# Mutating a nanobody against a Collinsella RelE/ParE family toxin

The target was a RelE/ParE family toxin from a type II toxin-antitoxin system of Collinsella, possibly a single domain of the protein.

Target sequence: MRSVVYADNFADNVAAIYSHRVLSLLDRRLAAIESHPFIGNPNVRPSLTERFGPTLRTFPVPPYTIVYRYDDERDRLEFLSLPYDHSVW

Starting nanobody (VHH): EVQLVESGGGLVQPGGSLTLSCAASGSTSGINLTAWYRQAPGKKRELVAGILSVGLKQYMDSVKGRFTISRDNAKNSVYLQMNSLRAEDTAVYYCAAVSDGGGELSDYWGQGTLVTVSS

In silico complex, binder last:
């Protein structure tokens, strides 16, 4: 059974978003990832790997990017961060 | 189209609790976000709490730890449990839904329910 976790940092990032357009798009992308965890780009910046460990994927929700990890062995999906425009992450 | 009906507002003492309900009807399958907003006299409407269709919740800082948003899909209803109420929580509370069920983004609003926190 797939478990889905939203890390506190991810939830805090979402709480700062007031645009209904961005939130609606975010919801669609989260649902898509929860159904197909491998759709995100596995080619991530080294700074993200240093912070969150290996096996990360990203998926855009402009002006933000979803950073998540999928552990296939445990069927565990973890949403880690939602950085703005790649400028920090 | 979506219709939203709020209920549960009232007068309560500081430190008290209330539960607000938002019942949705109509074309509800396309709702991506249901949220509670509030507006106090002379202030702009502000987001209080929201819940995405995937279940992710968001809260404004001043209500974290005191308010809890939840959803009952069988009843097409979203709830706001408000605990440890303060005078500054006095406002008209509005339920809003964001839907893309017609291929375009649409916002729907309820009529509001008054919450008064007063000694």
């Amino acid at each position: 059974m797939r478990s889905v976790v939203y890390a506190d940092n991810f939830a805090d990032n979402v709480a700062a978003i007031y645009s209904h357009r961005v939130l609606s798009l975010l919801d669609r992308r989260l649902a898509a990832i929860e159904s197909h965890p491998f759709i995100g780009n596995p080619n991530v910046r080294p700074s993200l790997t240093e912070r969150f460990g290996p096996t990360l994927r990203t998926f855009p929700v402009p002006p933000y990017t979803i950073v998540y990890r999928y552990d296939d062995e445990r069927d565990r999906l973890e949403f880690l961060s939602l950085p703005y425009d790649h400028s920090v992450w | 189209e979506v219709q939203l009906v709020e209920s549960g507002g009232g007068l309560v003492q500081p430190g008290g609790s209330l539960t607000l309900s938002c019942a949705a009807s109509g074309s509800t399958s396309g709702i991506n976000l249901t949220a509670w907003y509030r507006q106090a006299p002379g202030k702009k409407r502000e987001l209080v709490a929201g819940i995405l269709s995937v279940g992710l919740k968001q809260y404004m800082d001043s209500v974290k730890g005191r308010f809890t948003i939840s959803r009952d899909n069988a009843k097409n209803s979203v709830y706001l449990q408000m605990n440890s109420l303060r005078a500054e929580d006095t406002a008209v509370y509005y339920c809003a839904a964001v839907s893309d069920g017609g291929g375009e983004l649409s916002d729907y609003w309820g009529q509001g329910t008054l919450v008064t926190v007063s000694s």

Residues are numbered sequentially along each chain, not by an antibody scheme. The site was mostly helical, covering target residues from F10 to A15 and from H20 to E34, with Y6 contributed by a strand. It offered nonpolar side chains such as V14, L23 and L30 alongside polar and charged ones such as H20, D27 and R28.

All structures and binding outcomes here were predictions, with no affinity measurements behind them. Each trial mutated the incumbent, meaning the best design up to that point, and was compared with it.

## Trial 1: D100->L

With D100->L in CDR3, predicted binding was stronger. The aspartate had formed a salt bridge with target R28. Leucine lay against target S24, L25 and R28 and hydrogen bonded to R28 through its backbone. Binder G103 gained a backbone hydrogen bond to target R21 and binder L105 reached target H20, while binder N32 lost its bond to target S24. Broader packing apparently outweighed the lost charge pair, and this variant became the incumbent.

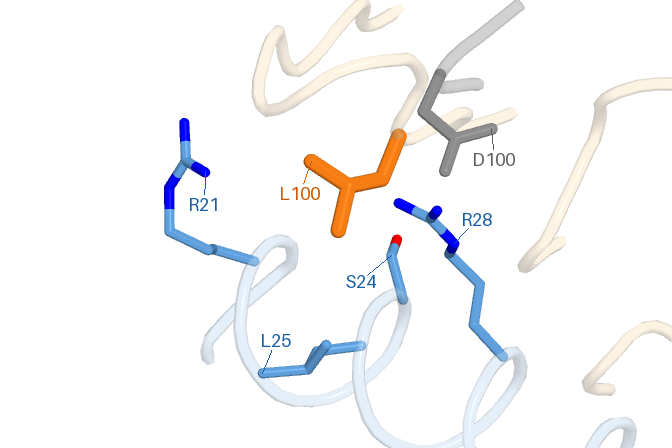
D100->L beside target R21, S24, L25 and R28, with the old side chain in gray, the new one in orange and target residues in blue. Only one of the repeated predictions is pictured each time, with dashes for its possible hydrogen bonds; the text counts only contacts that most of the models share.

## Trial 2: L56->A

The CDR2 mutation L56->A underperformed in silico and was dropped. Leucine had rested on a hydrophobic patch formed by target Y6, F10 and V14. With alanine, the nanobody adopted a different pose, in which this position only grazed target N41, P42 and N43. A methyl group was probably too small to hold CDR2 on the patch.

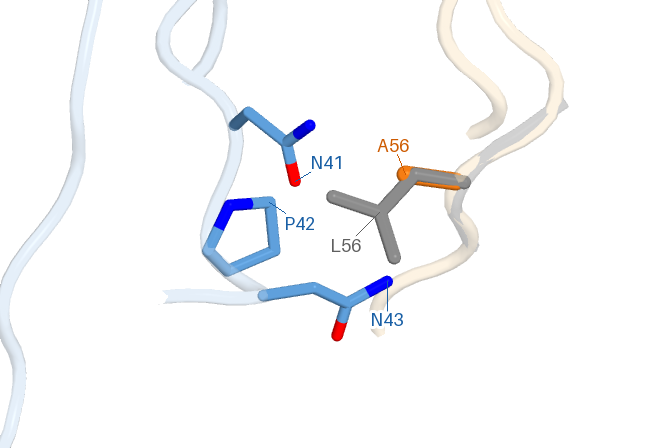
L56->A near target N41, P42 and N43, with the old binder superimposed on the new pose.

## Trial 3: V54->Y

V54->Y in CDR2 was predicted to be strongly deleterious, so the incumbent stayed. Valine had touched target L30 and A31 while its backbone hydrogen bonded to target D27. The variant could not be placed reliably, leaving no new contacts to examine. One plausible reason is that a large ring could not fit where the backbone approached the helix so closely.

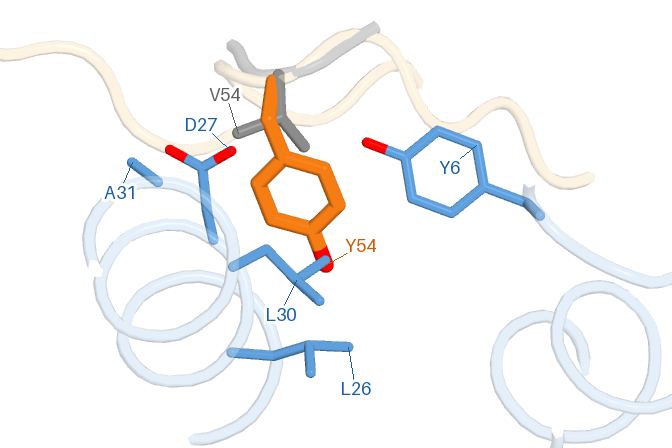
V54->Y overlaid on the earlier pose, with target Y6, D27, L30 and A31.

## Trial 4: N32->Y and Y59->W

Pairing N32->Y in CDR1 with Y59->W in CDR2 made predicted binding much weaker, and neither was kept. Binder N32 had sat against target S24 and D27, hydrogen bonding to the latter, whereas binder Y59 had only brushed target A15. No dependable complex emerged. Both mutations added bulk, and this trial alone could not separate their effects.

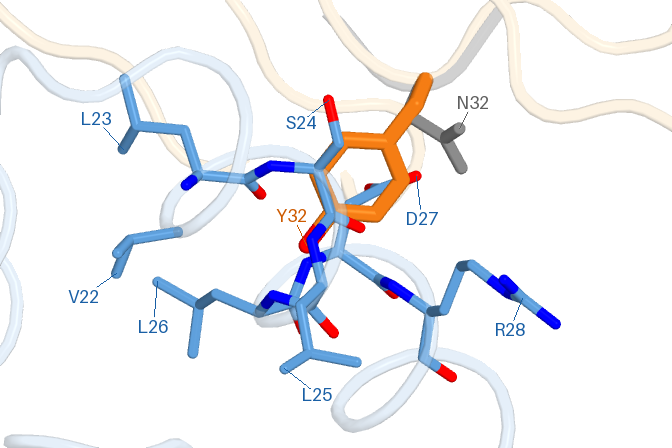
N32->Y from the double mutant, placed on the earlier pose beside target V22 through R28.

## Trial 5: V54->F

V54->F underperformed the incumbent by a wide margin in silico and was discarded. Valine's fit against target L30 and A31 gave way to an uncertain binding mode. Phenylalanine lacks the hydroxyl of tyrosine yet fared similarly, which suggested that the aromatic bulk they share was the problem.

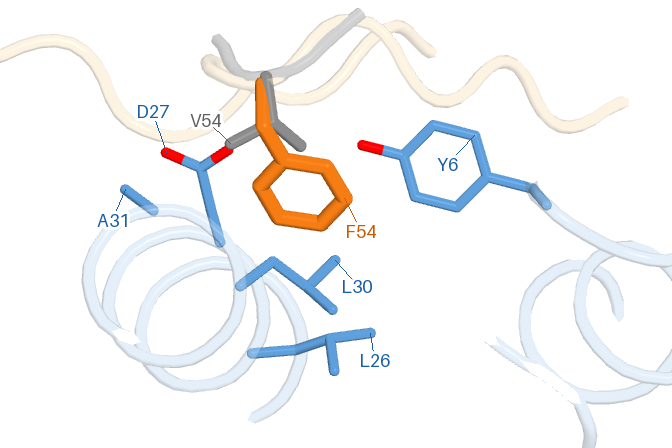
V54->F superimposed on the earlier pose, near target Y6, D27, L30 and A31.

## Trial 6: L52->V

Predicted binding was far weaker after L52->V in CDR2, and leucine was retained. It had leaned on target D27, the residue hydrogen bonded by binder N32, S53 and V54. The variant had no trustworthy placement. Valine is shorter and branches closer to the backbone, so it may have lost that packing or distorted the neighbouring loop.

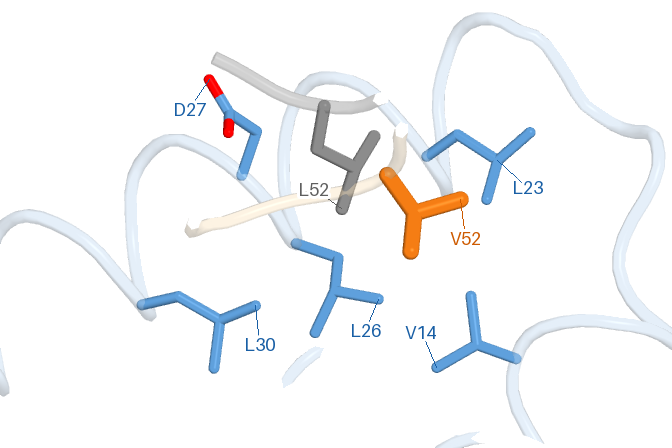
L52->V on the earlier pose, with target V14, L23, L26, D27 and L30.

## Trial 7: N32->Y

On its own, N32->Y was predicted to be highly deleterious and was rejected. Again the modelling did not settle on a complex. Tyrosine probably could not reproduce the compact amide's hydrogen bond to target D27 in the space beside target S24. This mutation was enough to produce a loss like that in trial 4, although the effect of Y59->W remained unknown.

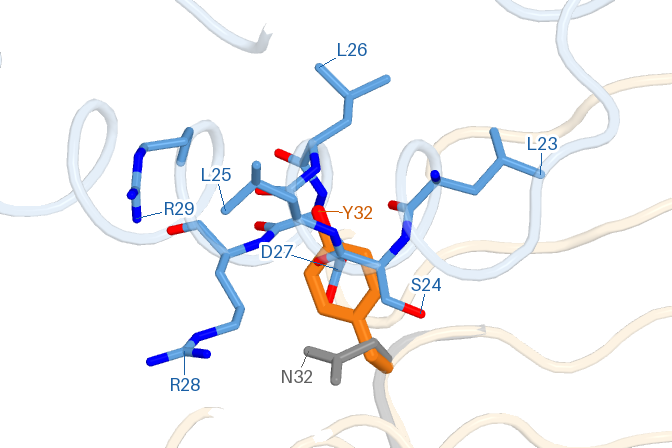
N32->Y overlaid on the earlier pose, alongside target L23 through R29.

## Trial 8: L52->Y and G103->Y

The combination of L52->Y in CDR2 and G103->Y in CDR3 greatly underperformed in silico and was not carried forward. Leucine had contacted target D27, and the glycine backbone had bonded to target R21. The variant's orientation was unresolved. A ring at 52 might have crowded the helix, or replacing glycine might have restricted the CDR3 backbone, but neither cause was isolated.

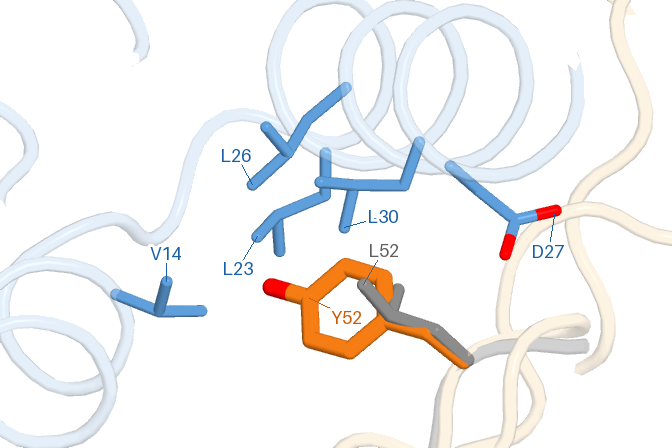
L52->Y placed on the earlier pose, among target V14, L23, L26, D27 and L30.

## Trial 9: S53->T and G102->A

Together, S53->T in CDR2 and G102->A in CDR3 were predicted to be neutral, leaving the incumbent in place. Threonine preserved serine's hydroxyl and its backbone and side-chain hydrogen bonds to target D27. Position 102 made no persistent contact as either residue. Binder N32 picked up packing with target R28, and binder Q58 bonded to the backbone of target A15, without a clear net benefit.

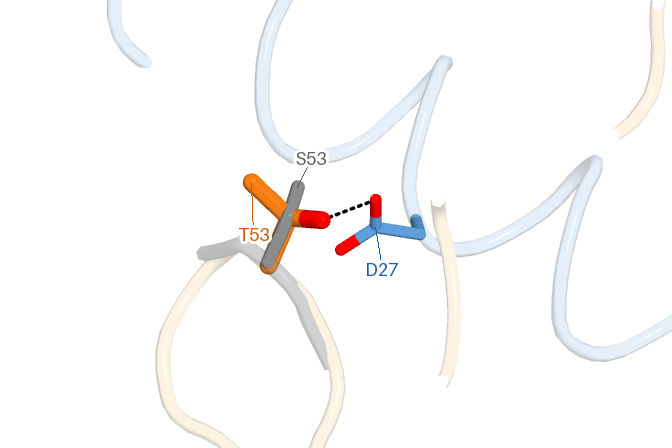
S53->T next to target D27.

## Trial 10: V98->I

V98->I in CDR3 outperformed the incumbent in silico and was carried forward alongside D100->L. Both valine and isoleucine lay against target H20. Elsewhere, binder V54 added packing with target D27, and binder Q58 gained a hydrogen bond to the backbone of target A15. The extra carbon may have filled the space by the histidine ring more fully. The Q58 bond seemed a less likely explanation, having also appeared in the neutral trial 9.

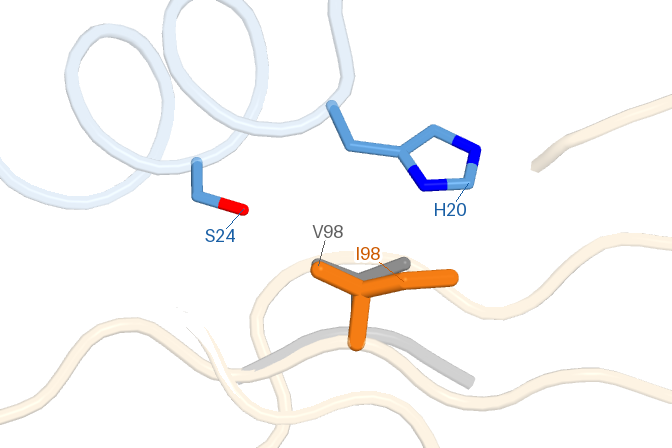
V98->I with target H20 and S24.

## Trial 11: V54->D and L100->I

Introducing V54->D with L100->I left predicted binding much weaker, and both were dropped. Valine had contacted target D27, L30 and A31, and leucine had covered target S24, L25 and R28. No reliable arrangement was found for the variant. Aspartate could have been repelled by target D27, and isoleucine's different branching could have spoiled the CDR3 fit, but their contributions could not be told apart.

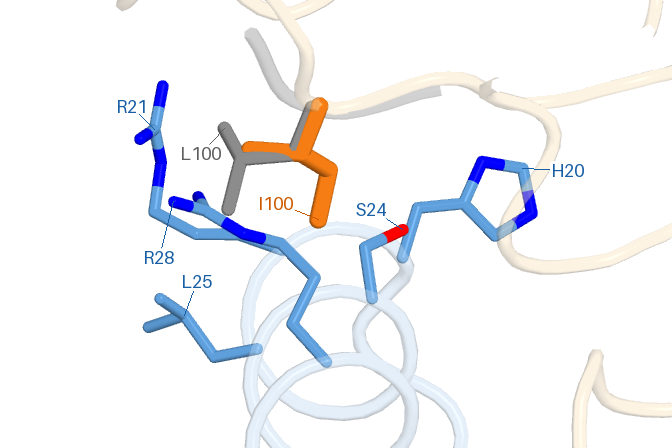
L100->I superimposed on the earlier pose, with target H20, R21, S24, L25 and R28.

## Trial 12: D107->E

D107->E in CDR3 left predicted binding about unchanged and was not adopted. The aspartate, hydrogen bonded to target H20 in the starting design, had no consistent contact in the incumbent. The longer glutamate reached H20, both touching it and hydrogen bonding to it. However, the binder V54 and Q58 contacts gained in trial 10 disappeared, possibly cancelling the benefit.

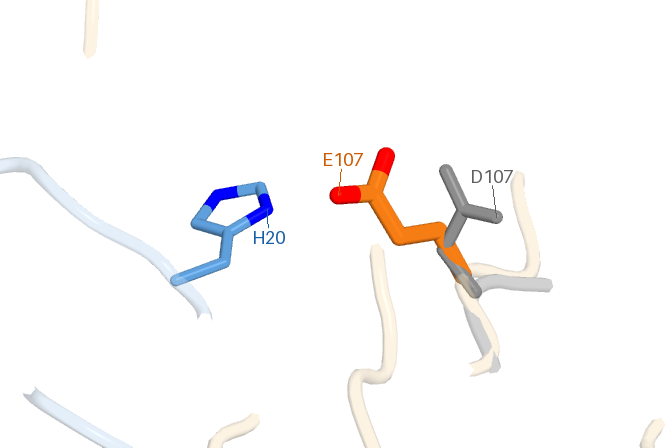
D107->E beside target H20.

## Trial 13: I98->E

I98->E was predicted to be severely deleterious, so isoleucine stayed. Its contact with target H20 was replaced by a complex too uncertain to interpret. Valine and isoleucine had both offered the histidine a nonpolar surface, whereas glutamate probably paid a penalty for shedding water from its charged group.

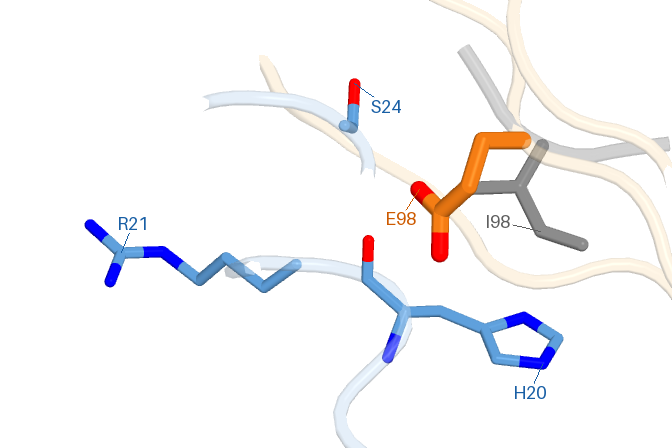
I98->E with target H20, R21 and S24.

## Trial 14: L33->F

Predicted binding was weaker with L33->F in CDR1, and the incumbent held. Like leucine, phenylalanine rested on target L23. Binder V54 traded packing with target D27 for target E34, binder L47 lost touch with target Y18, and binder Q58 lost its hydrogen bond to the backbone of target I17. The ring may have nudged the interface without finding a new partner of its own.

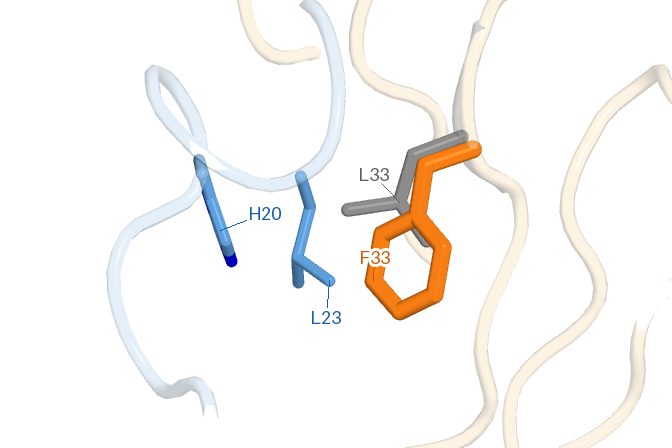
L33->F near target H20 and L23.

## Trial 15: L105->K

The CDR3 mutation L105->K fell far below the incumbent in silico and was set aside. Leucine had lain across target H20 and R21, while the lysine variant found no convincing position. A positive charge close to the arginine, together with the loss of a branched nonpolar surface, was a likely cause.

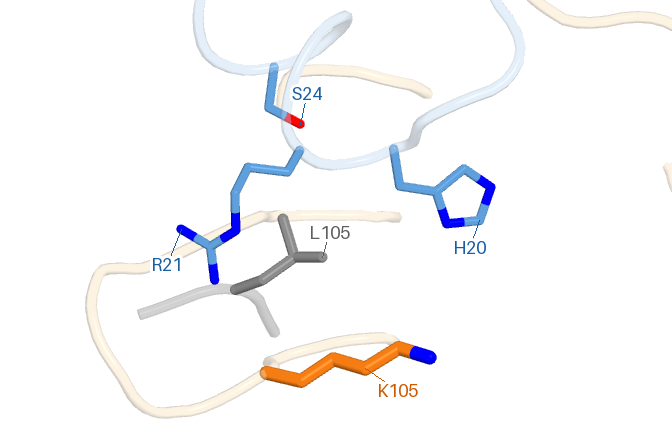
L105->K overlaid on the earlier pose, by target H20, R21 and S24.

## Trial 16: L100->Q

L100->Q made predicted binding far weaker, and leucine was kept. Glutamine hydrogen bonded to target S24 and R28 but gave up leucine's packing across target S24, L25 and R28. Binder N32 regained its bond to target S24, binder V54 shifted its packing from target D27 to E34, and binder Q58 lost its bonds to the target backbone. As with the original aspartate, polar contacts here seemed to be worth less than nonpolar coverage, perhaps because water competes for them.

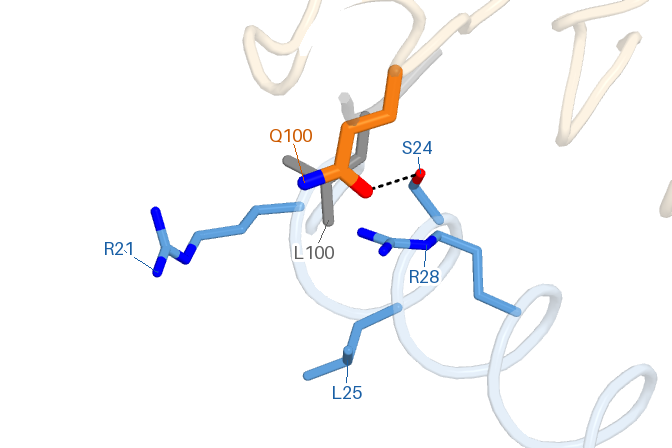
L100->Q beside target R21, S24, L25 and R28.

## Trial 17: L33->F and Q58->F

Combining L33->F in CDR1 with Q58->F in CDR2 was predicted to be beneficial, and the pair entered the incumbent. Binder F33 now touched target H20 as well as L23. Glutamine at 58 had contacted target A15 and bonded to the backbone of A15 and I17, whereas phenylalanine lay on target V14 and A15.

Binder K64 recovered a salt bridge with target D12, binder D107 recovered its bond to target H20, and binder V54 reached target E34. Binder L47, V54 and L100 lost packing with target Y18, D27 and R28, respectively. Since L33->F alone had underperformed, Q58->F made the difference in that background, plausibly by covering nonpolar surface. It was never tried alone, so whether it needed F33 remained open.

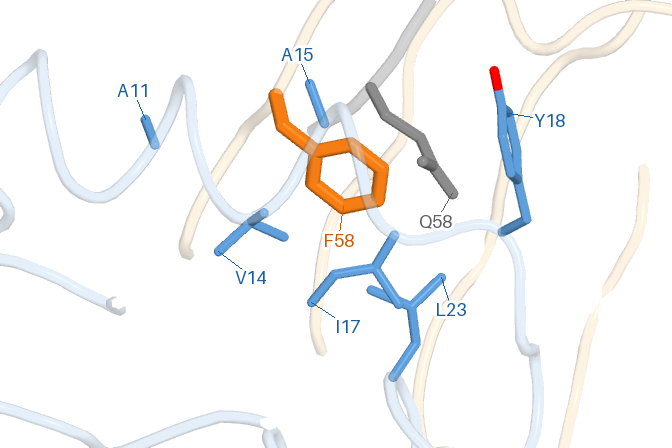
Q58->F among target A11, V14, A15, I17, Y18 and L23.

## The resulting design

The best design carried L33->F, Q58->F, V98->I and D100->L. Its predicted binding was far stronger than that of the starting nanobody, and its interface was modelled with confidence.

Final sequence: EVQLVESGGGLVQPGGSLTLSCAASGSTSGINFTAWYRQAPGKKRELVAGILSVGLKFYMDSVKGRFTISRDNAKNSVYLQMNSLRAEDTAVYYCAAISLGGGELSDYWGQGTLVTVSS

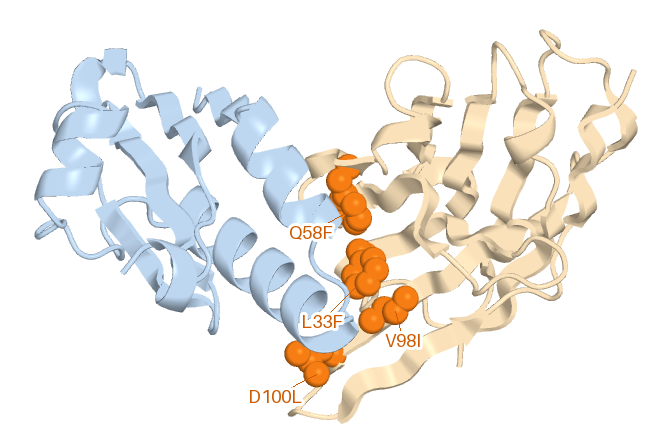
The whole final complex, with the target in pale blue, the binder in pale orange and side chains that differ from the start as orange spheres.

## What this target wants from a binder

The predictions favored a compact hydrogen-bonding group around target D27, made of binder N32, a small hydroxyl side chain at 53 and the backbone of V54, with leucine at 52 alongside. Aromatic rings at 32 or 54, and shortening 52 to valine, were changes to avoid.

Around that polar centre, the predictions favored fitted hydrophobic side chains. Binder L56 covered target Y6, F10, A11 and V14, and could not be trimmed to alanine without cost. Phenylalanine at 58 suited target V14 and A15, while phenylalanine at 33 was favored only in its company. In CDR3, the preferred residues were isoleucine at 98 against target H20, leucine at 100 against target S24 and L25, and leucine at 105 against target H20 and R21. Binder Y37 and D107 added hydrogen bonds to target H20, and binder K64 paired with target D12.

Every polar or charged residue examined at binder 98, 100 or 105 was predicted to bind more weakly than its nonpolar counterpart, even when it formed a salt bridge or hydrogen bonds.